# Designing a minibinder against UPF0237 protein NCTC13149_01812

The target is UPF0237 protein NCTC13149_01812, from Bacillota.

Target sequence: MKAVITIIGKDKPGIVHESTGLLVKYNINIIDITQTILEDFFTMIMIVDISNLGDKFENLINDYDILSKNLSVKIKVMHEDIFNAMHKI

Starting binder: SVPIIAAVISILKKMERNSKNISFGMFLKILENQFDMLYEIVEDPEDKKLIEKYLKEARKGDSMEELDEFLEELFEEAEEIERRRRRRRRRSQ

Folding the sequences together gives this model.
């Protein structure tokens, strides 16, 4: 079970530290991470393993919403919904 | 603004080229999410229309290779639009 966490905003110190710190809080492993900066805009995409998160997914979303406000960057948490078991085409 | 659009296109290009375990379907979902976020961030109506156009065109792709070529074309277009806007600003100053 996976989630995708995307961050877009003006670059500033601490975005990587704070955003990955929330993953540590929930004991979430990163599967893949991509990051770049273009013309002072920070962008990052993390694919994470939420198999052990249980019923805490809304807590994770809420924590990233708070972080989004504190850092003045846009953060979106997307639950894996690419395929259910029977709709892969 | 166009610079933030170019930044999103750039990270999508980088992700597609460097990720070993991303499927076409997953990548398309991430791309859609990224353009939806841009649509919420950008206030200029012309930039919103550009994002809608890019999203519709991306959904026509049937393979990772087609999306990679498309993203390259989009990045070049976004850079050209920004160059044109910078020239207009300099002339009006």
């Amino acid at each position: 079970m996976k989630a995708v966490i995307t961050i877009i905003g003006k670059d500033k110190p601490g975005i990587v530290h704070e955003s990955t710190g929330l993953l540590v809080k929930y004991n979430i492993n990163i599967i893949d991470i991509t990051q770049t900066i273009l013309e002072d805009f920070f962008t990052m995409i993390m694919i994470v393993d939420i198999s052990n998160l249980g019923d805490k997914f809304e807590n994770l979303i809420n924590d990233y919403d708070i972080l989004s406000k504190n850092l003045s960057v846009k953060i979106k948490v997307m639950h894996e919904d690419i395929f259910n078991a029977m709709h892969k085409i | 603004s166009v610079p933030i659009i170019a930044a999103v296109i750039s990270i999508l290009k980088k992700m597609e080229r460097n990720s070993k375990n991303i499927s076409f379907g997953m990548f398309l979902k991430i791309l859609e999410n990224q353009f939806d976020m841009l649509y919420e961030i950008v206030e200029d109506p012309e930039d919103k229309k550009l994002i809608e156009k890019y999203l519709k065109e991306a959904r026509k792709g049937d393979s990772m290779e087609e999306l990679d070529e498309f993203l390259e074309e989009l990045f070049e277009e976004a850079e050209e639009i920004e160059r044109r806007r910078r020239r207009r600003r300099r002339r009006s100053q």

All structures and changes in binding described here are computed predictions, unconfirmed by measurement.

## Step 1

How does Ile4Met/Met37Ala in the binder affect recognition of the target? Recognition is predicted to suffer.

Binder Met37 lies across target Thr6, Ile8, Lys74, Ile75 and Lys76, whereas alanine only grazes Ile8 and Lys74. Binder Met4 keeps target Phe41 but loses Ile8. Both replacements thin the packing around target Ile8, a plausible cause. The starting binder remains the working design.

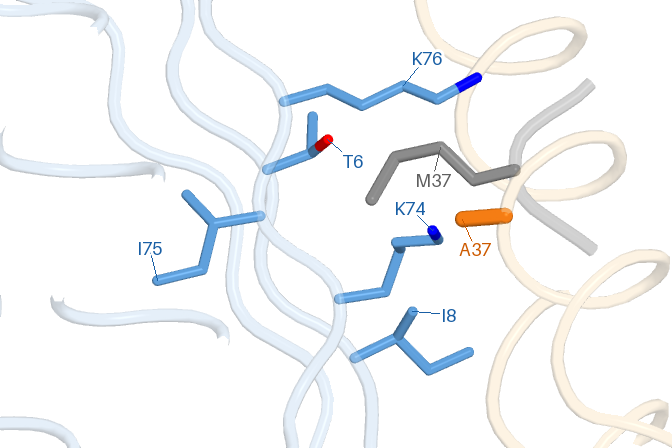
Met37Ala beside target Thr6, Ile8 and Lys74 to Lys76, with the old side chain gray, the new one orange and target residues blue. Only one of the repeated predictions is pictured each time, with dashes for its possible hydrogen bonds; the description keeps to bonds found in a majority of the models.

## Step 2

With Pro3Gln/Met37Arg, would the complex be more or less stable? Much less stable, by prediction.

Binder Gln3 trades proline's packing on target Phe41 for a hydrogen bond to Glu39. Binder Arg37 retains only target Ile8 and Lys74, and brings positive charge near two lysines. Either change could be costly, and neither is kept.

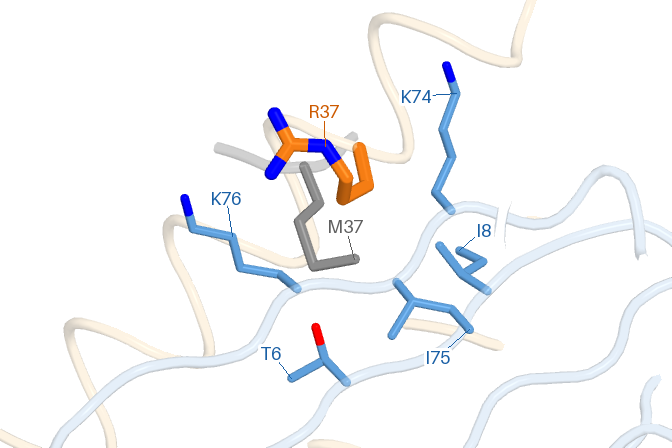
Met37Arg beside target Thr6, Ile8 and Lys74 to Lys76.

## Step 3

How does Pro3Leu/Asn33Met stack up against the working design? It comes out ahead in predicted binding.

In the binder's first helix, Leu3 keeps target Phe41 and adds Glu39. In the second, Met33 reaches target Lys76 as well as the Met78 that asparagine touched. The longer nonpolar side chains probably bury more surface, though their shares cannot be separated. Both enter the working design.

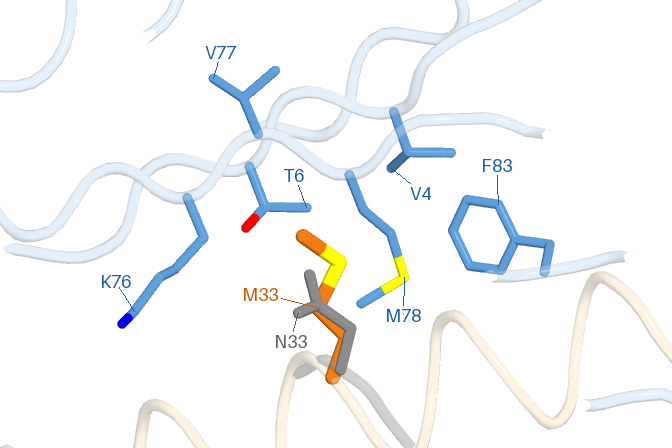
Asn33Met with target Lys76, Met78 and their neighbours.

## Step 4

Consider Lys14Phe/Arg86Gly. Does it raise, lower or preserve binding? It lowers predicted binding.

Binder Phe14 packs against target Thr34, Ile45 and Ile47, but cannot make lysine's hydrogen bond to the Gln35 backbone. Binder Gly86 gives up a salt bridge to target Glu39. The binder also shifts, pulling its Ile4 off target Ile8 and Phe41. These losses seem to outweigh the new packing, and the pair is dropped.

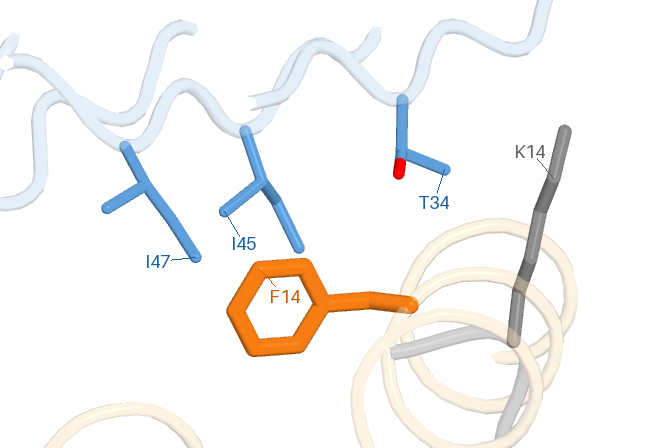
Lys14Phe with target Thr34, Ile45 and Ile47, the old binder laid onto the new pose.

## Step 5

Is Ala7Asn/Lys29Arg likely to reinforce the interaction? No, the prediction leaves it about as it is.

Like alanine, binder Asn7 touches target Leu38, and it adds hydrogen bonds to Thr43 and the Phe41 backbone. Binder Arg29 keeps target Phe83 but loses Met86. The effects may cancel, or both may be small. The working design stays unchanged.

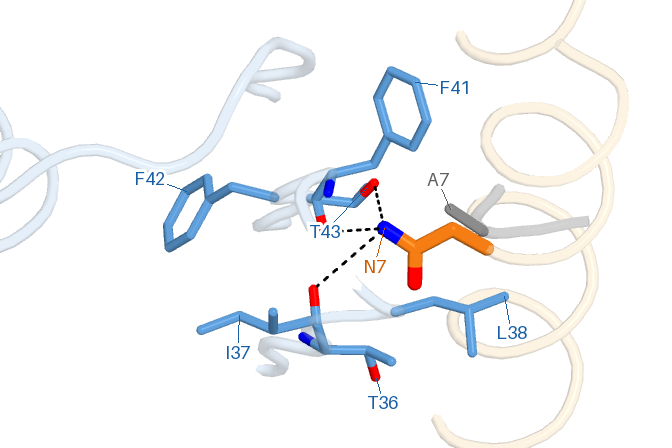
Ala7Asn beside target Thr36, Leu38, Phe41 and Thr43.

## Step 6

What does Ala7Asn/Gln34Asn do to recognition? Predicted recognition improves.

Binder Asn7 now hydrogen-bonds to target Thr43 and the backbones of Thr36, Leu38 and Phe41. Its amide can both donate and accept, which suits these backbone groups. Binder position 34, shortened to asparagine, goes from packing on target Ile45 to merely brushing it. Since Asn7 brought no net gain in step 5, its partner replacement seems to matter. Both are carried forward.

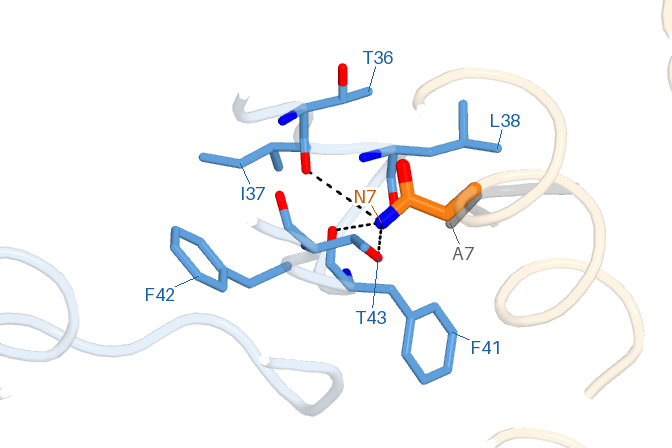
Ala7Asn with target Thr36 to Leu38 and Phe41 to Thr43.

## Step 7

Would Ile4Leu/Glu40Asp make the complex more or less stable? Less stable, in the model.

Binder Leu4 covers target Ile8 and Phe41 as isoleucine did. Binder Glu40 forms salt bridges with target Lys74 and Lys76, while aspartate, apparently too short, holds neither. Binder Asn7 also loses two hydrogen bonds to the target backbone. The working design keeps Ile4 and Glu40.

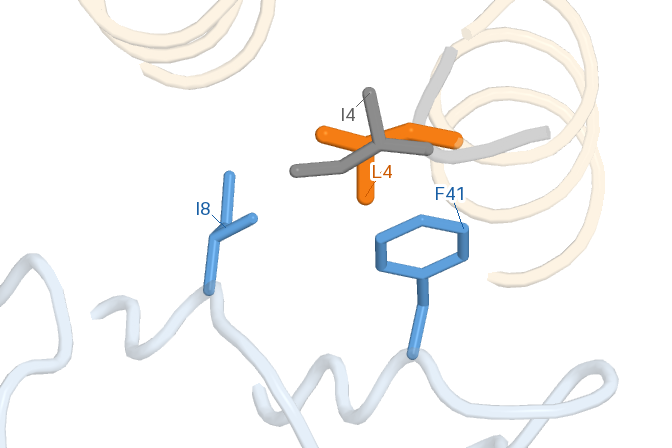
Ile4Leu beside target Ile8 and Phe41.

## Step 8

Where does Val8Ile/Leu12His stand against the working design? Far behind in predicted binding.

The direct contacts explain little: binder position 8 still touches target Ile8, and position 12 still skims Ile45. Elsewhere, binder Asn7 loses its bonds to the target Thr36 and Leu38 backbones, and binder Met15 leaves target Ile47. Extra bulk or a polar ring may unsettle the first helix. Neither replacement stays.

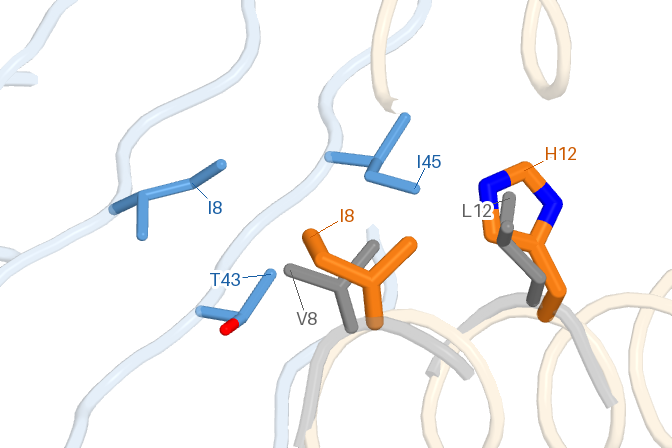
Val8Ile/Leu12His near target Ile8, Thr43 and Ile45.

## Step 9

Take Ile11Ala/Met26Phe. Does binding rise, fall or hold? It is predicted to rise.

Binder Ile11 spans target Thr34 to Thr36 and Thr43 to Ile45, while alanine touches only Thr36 and Thr43. Yet binder Asn7 gains hydrogen bonds to target Thr36, perhaps because the smaller neighbour lets the helix settle. Binder Phe26 adds target Val4 to the nonpolar Ile47 and Phe83 that methionine covered. The pair joins the working design, with the credit unresolved.

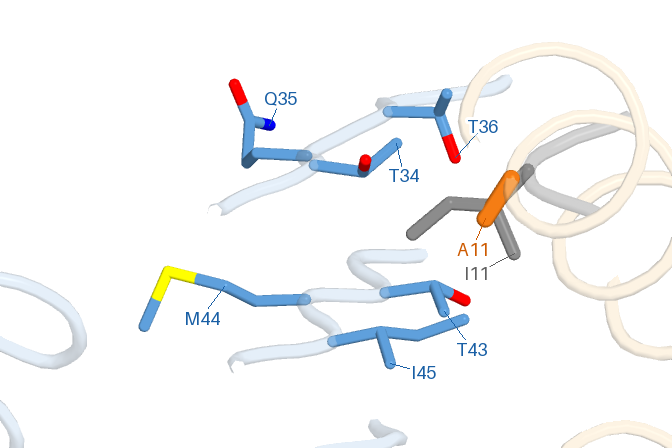
Ile11Ala with target Thr34 to Thr36 and Thr43 to Ile45.

## Step 10

Should Leu3Met/Phe24Tyr strengthen the interaction? No, it is expected to stay much the same.

Binder Met3 meets the same target residues as leucine: Leu38, Glu39 and Phe41. Either nonpolar side chain seems adequate. Binder position 24 makes no lasting target contact with either ring. The pair is not adopted.

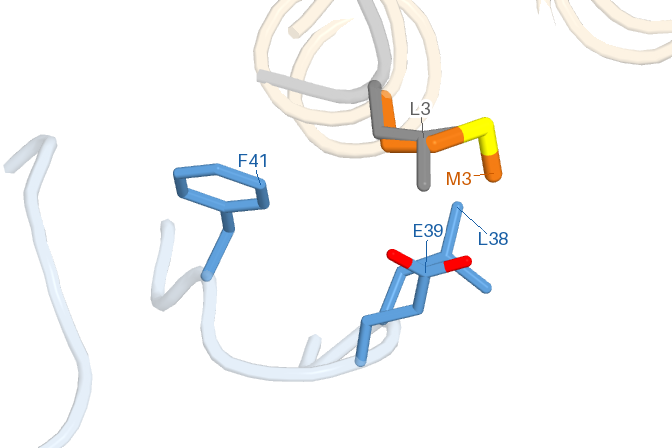
Leu3Met beside target Leu38, Glu39 and Phe41.

## Step 11

How does recognition respond to Leu3Met/Phe26Tyr? It looks essentially the same in the prediction.

Binder Met3 again matches leucine's contacts. Binder Tyr26 keeps target Val4 and Phe83 but loses Ile47, so the added hydroxyl appears tolerated without being useful. The working design stands.

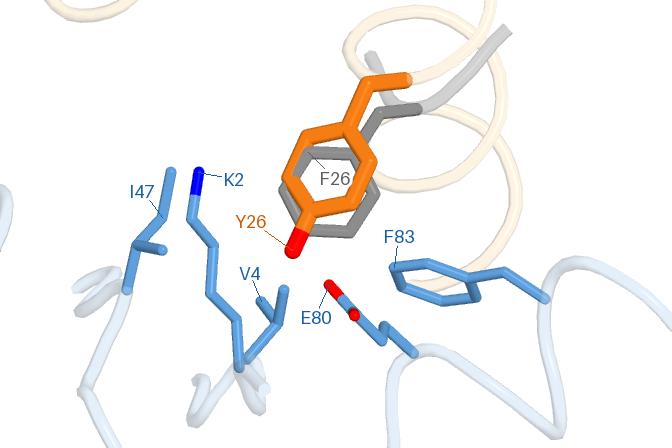
Phe26Tyr near target Val4, Ile47 and Phe83.

## Step 12

If Asn7Arg/Phe26Thr went into the binder, would the complex gain or lose stability? It is predicted to lose a great deal.

Binder Arg7 retains only packing on target Leu38, with all of asparagine's hydrogen bonds gone. It is probably too long for that site. Binder Thr26, small and polar, loses target Val4, Ile47 and Phe83. Two contact patches weaken together, and both replacements are discarded.

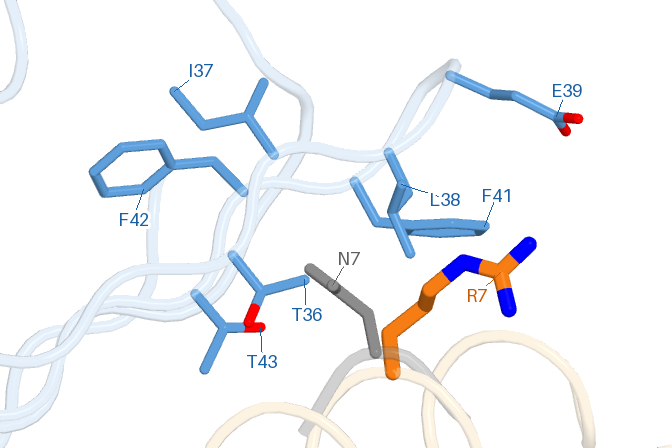
Asn7Arg with target Thr36 to Glu39 and Phe41 to Thr43.

## Step 13

How does Phe24Asn/Arg86Leu compare with the working design? Its predicted binding falls behind.

Binder position 24 stays clear of the target, while uncharged Leu86 loses arginine's salt bridge to target Glu39. Together with step 4, this suggests the bridge matters, although removing Phe24 could also disturb the binder's own fold. Neither change is kept.

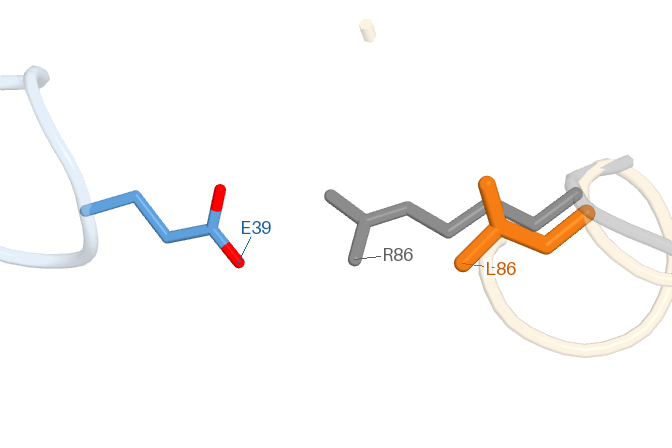
Arg86Leu near target Glu39.

## Step 14

Consider Phe26Val/Gly61Gln. Is binding raised, lowered or preserved? It is roughly preserved, by prediction.

Binder Val26 holds target Phe83 but loses Val4 and Ile47. Binder position 61, in a loop, has no steady target contact before or after. A ring at 26 thus seems dispensable, which hints that Arg7 or threonine's polarity drove the drop in step 12. The working design retains Phe26 and Gly61.

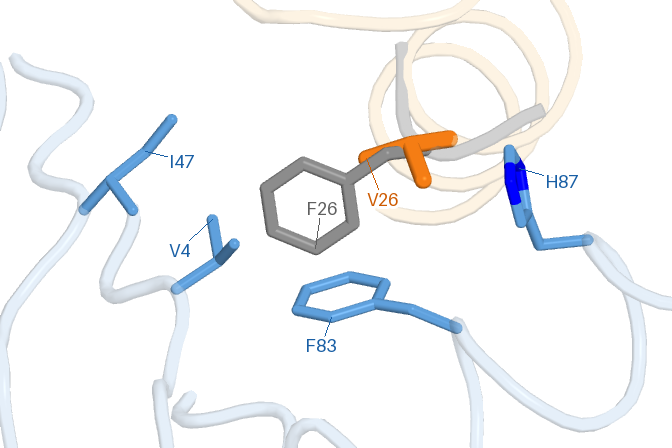
Phe26Val near target Val4, Ile47 and Phe83.

## Step 15

Is the interaction likely to be reinforced by Ser19Gln/Gly61Lys? No, it is predicted to change little.

Binder Ser19, in a loop, hydrogen-bonds to target Asp32, whereas glutamine only grazes Ile31, Asp32 and Ile47. Binder Lys61 stays off the target. The lost bond may be worth little because water can replace it. The pair is set aside.

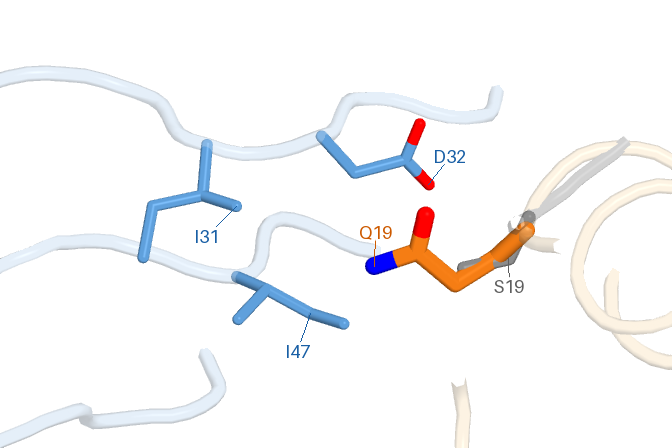
Ser19Gln near target Ile31, Asp32 and Ile47.

## Step 16

What effect does Asn34Asp/Arg59Tyr have on recognition? Essentially none is predicted.

By now binder Asn34 packs against and hydrogen-bonds to target Thr6, and the similarly shaped aspartate does the same. Binder position 59 does not engage the target with either residue. The working design is unchanged.

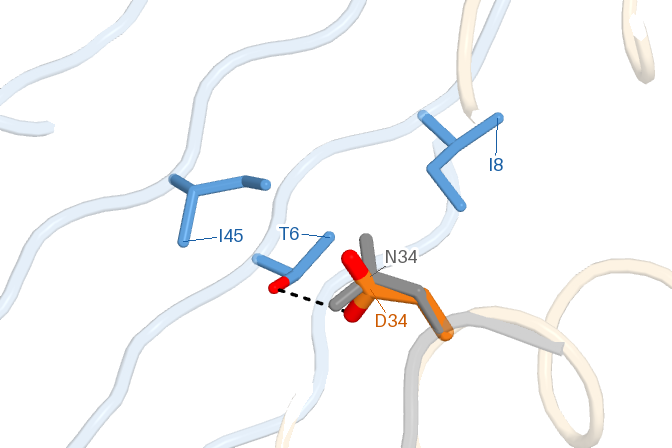
Asn34Asp beside target Thr6, Ile8 and Ile45.

## What this target wants from a binder

The best design comes from step 9 and carries Pro3Leu/Ala7Asn/Ile11Ala/Met26Phe/Asn33Met/Gln34Asn. Its predicted binding is far better than the starting binder's, and its interface is modelled with confidence.

Final binder: SVLIIANVISALKKMERNSKNISFGFFLKILEMNFDMLYEIVEDPEDKKLIEKYLKEARKGDSMEELDEFLEELFEEAEEIERRRRRRRRRSQ

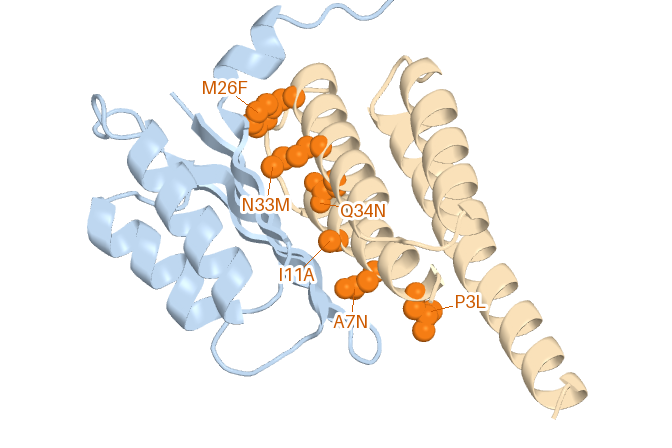
The final complex, with the target pale blue, the binder pale orange and side chains that differ from the start as orange spheres.

Every replacement was tested in a pair, so preferences at single positions are inferences. On the binder's first helix, the predictions favor Asn7, bonded to target Thr36, Thr43 and the Leu38 and Phe41 backbones, with a small alanine nearby at 11. Around it they favor nonpolar packing: leucine or methionine at 3 against target Leu38 and Phe41, and Ile4 and Val8 against target Ile8.

On the second helix, they favor methionines at 33 and 37 across the target's strands, and a short asparagine or aspartate at 34 for target Thr6. Phenylalanine, tyrosine or valine serves at 26, against target Phe83. Three long, charged binder residues appear worth keeping: Glu40 for target Lys74 and Lys76, Arg86 for target Glu39, and Lys14 for the target Gln35 backbone.

The predictions argue against arginine at binder position 7, alanine or arginine at 37, Val8Ile/Leu12His, and replacements that break the salt bridges. The changes tried at binder positions 19, 59 and 61 make little predicted difference.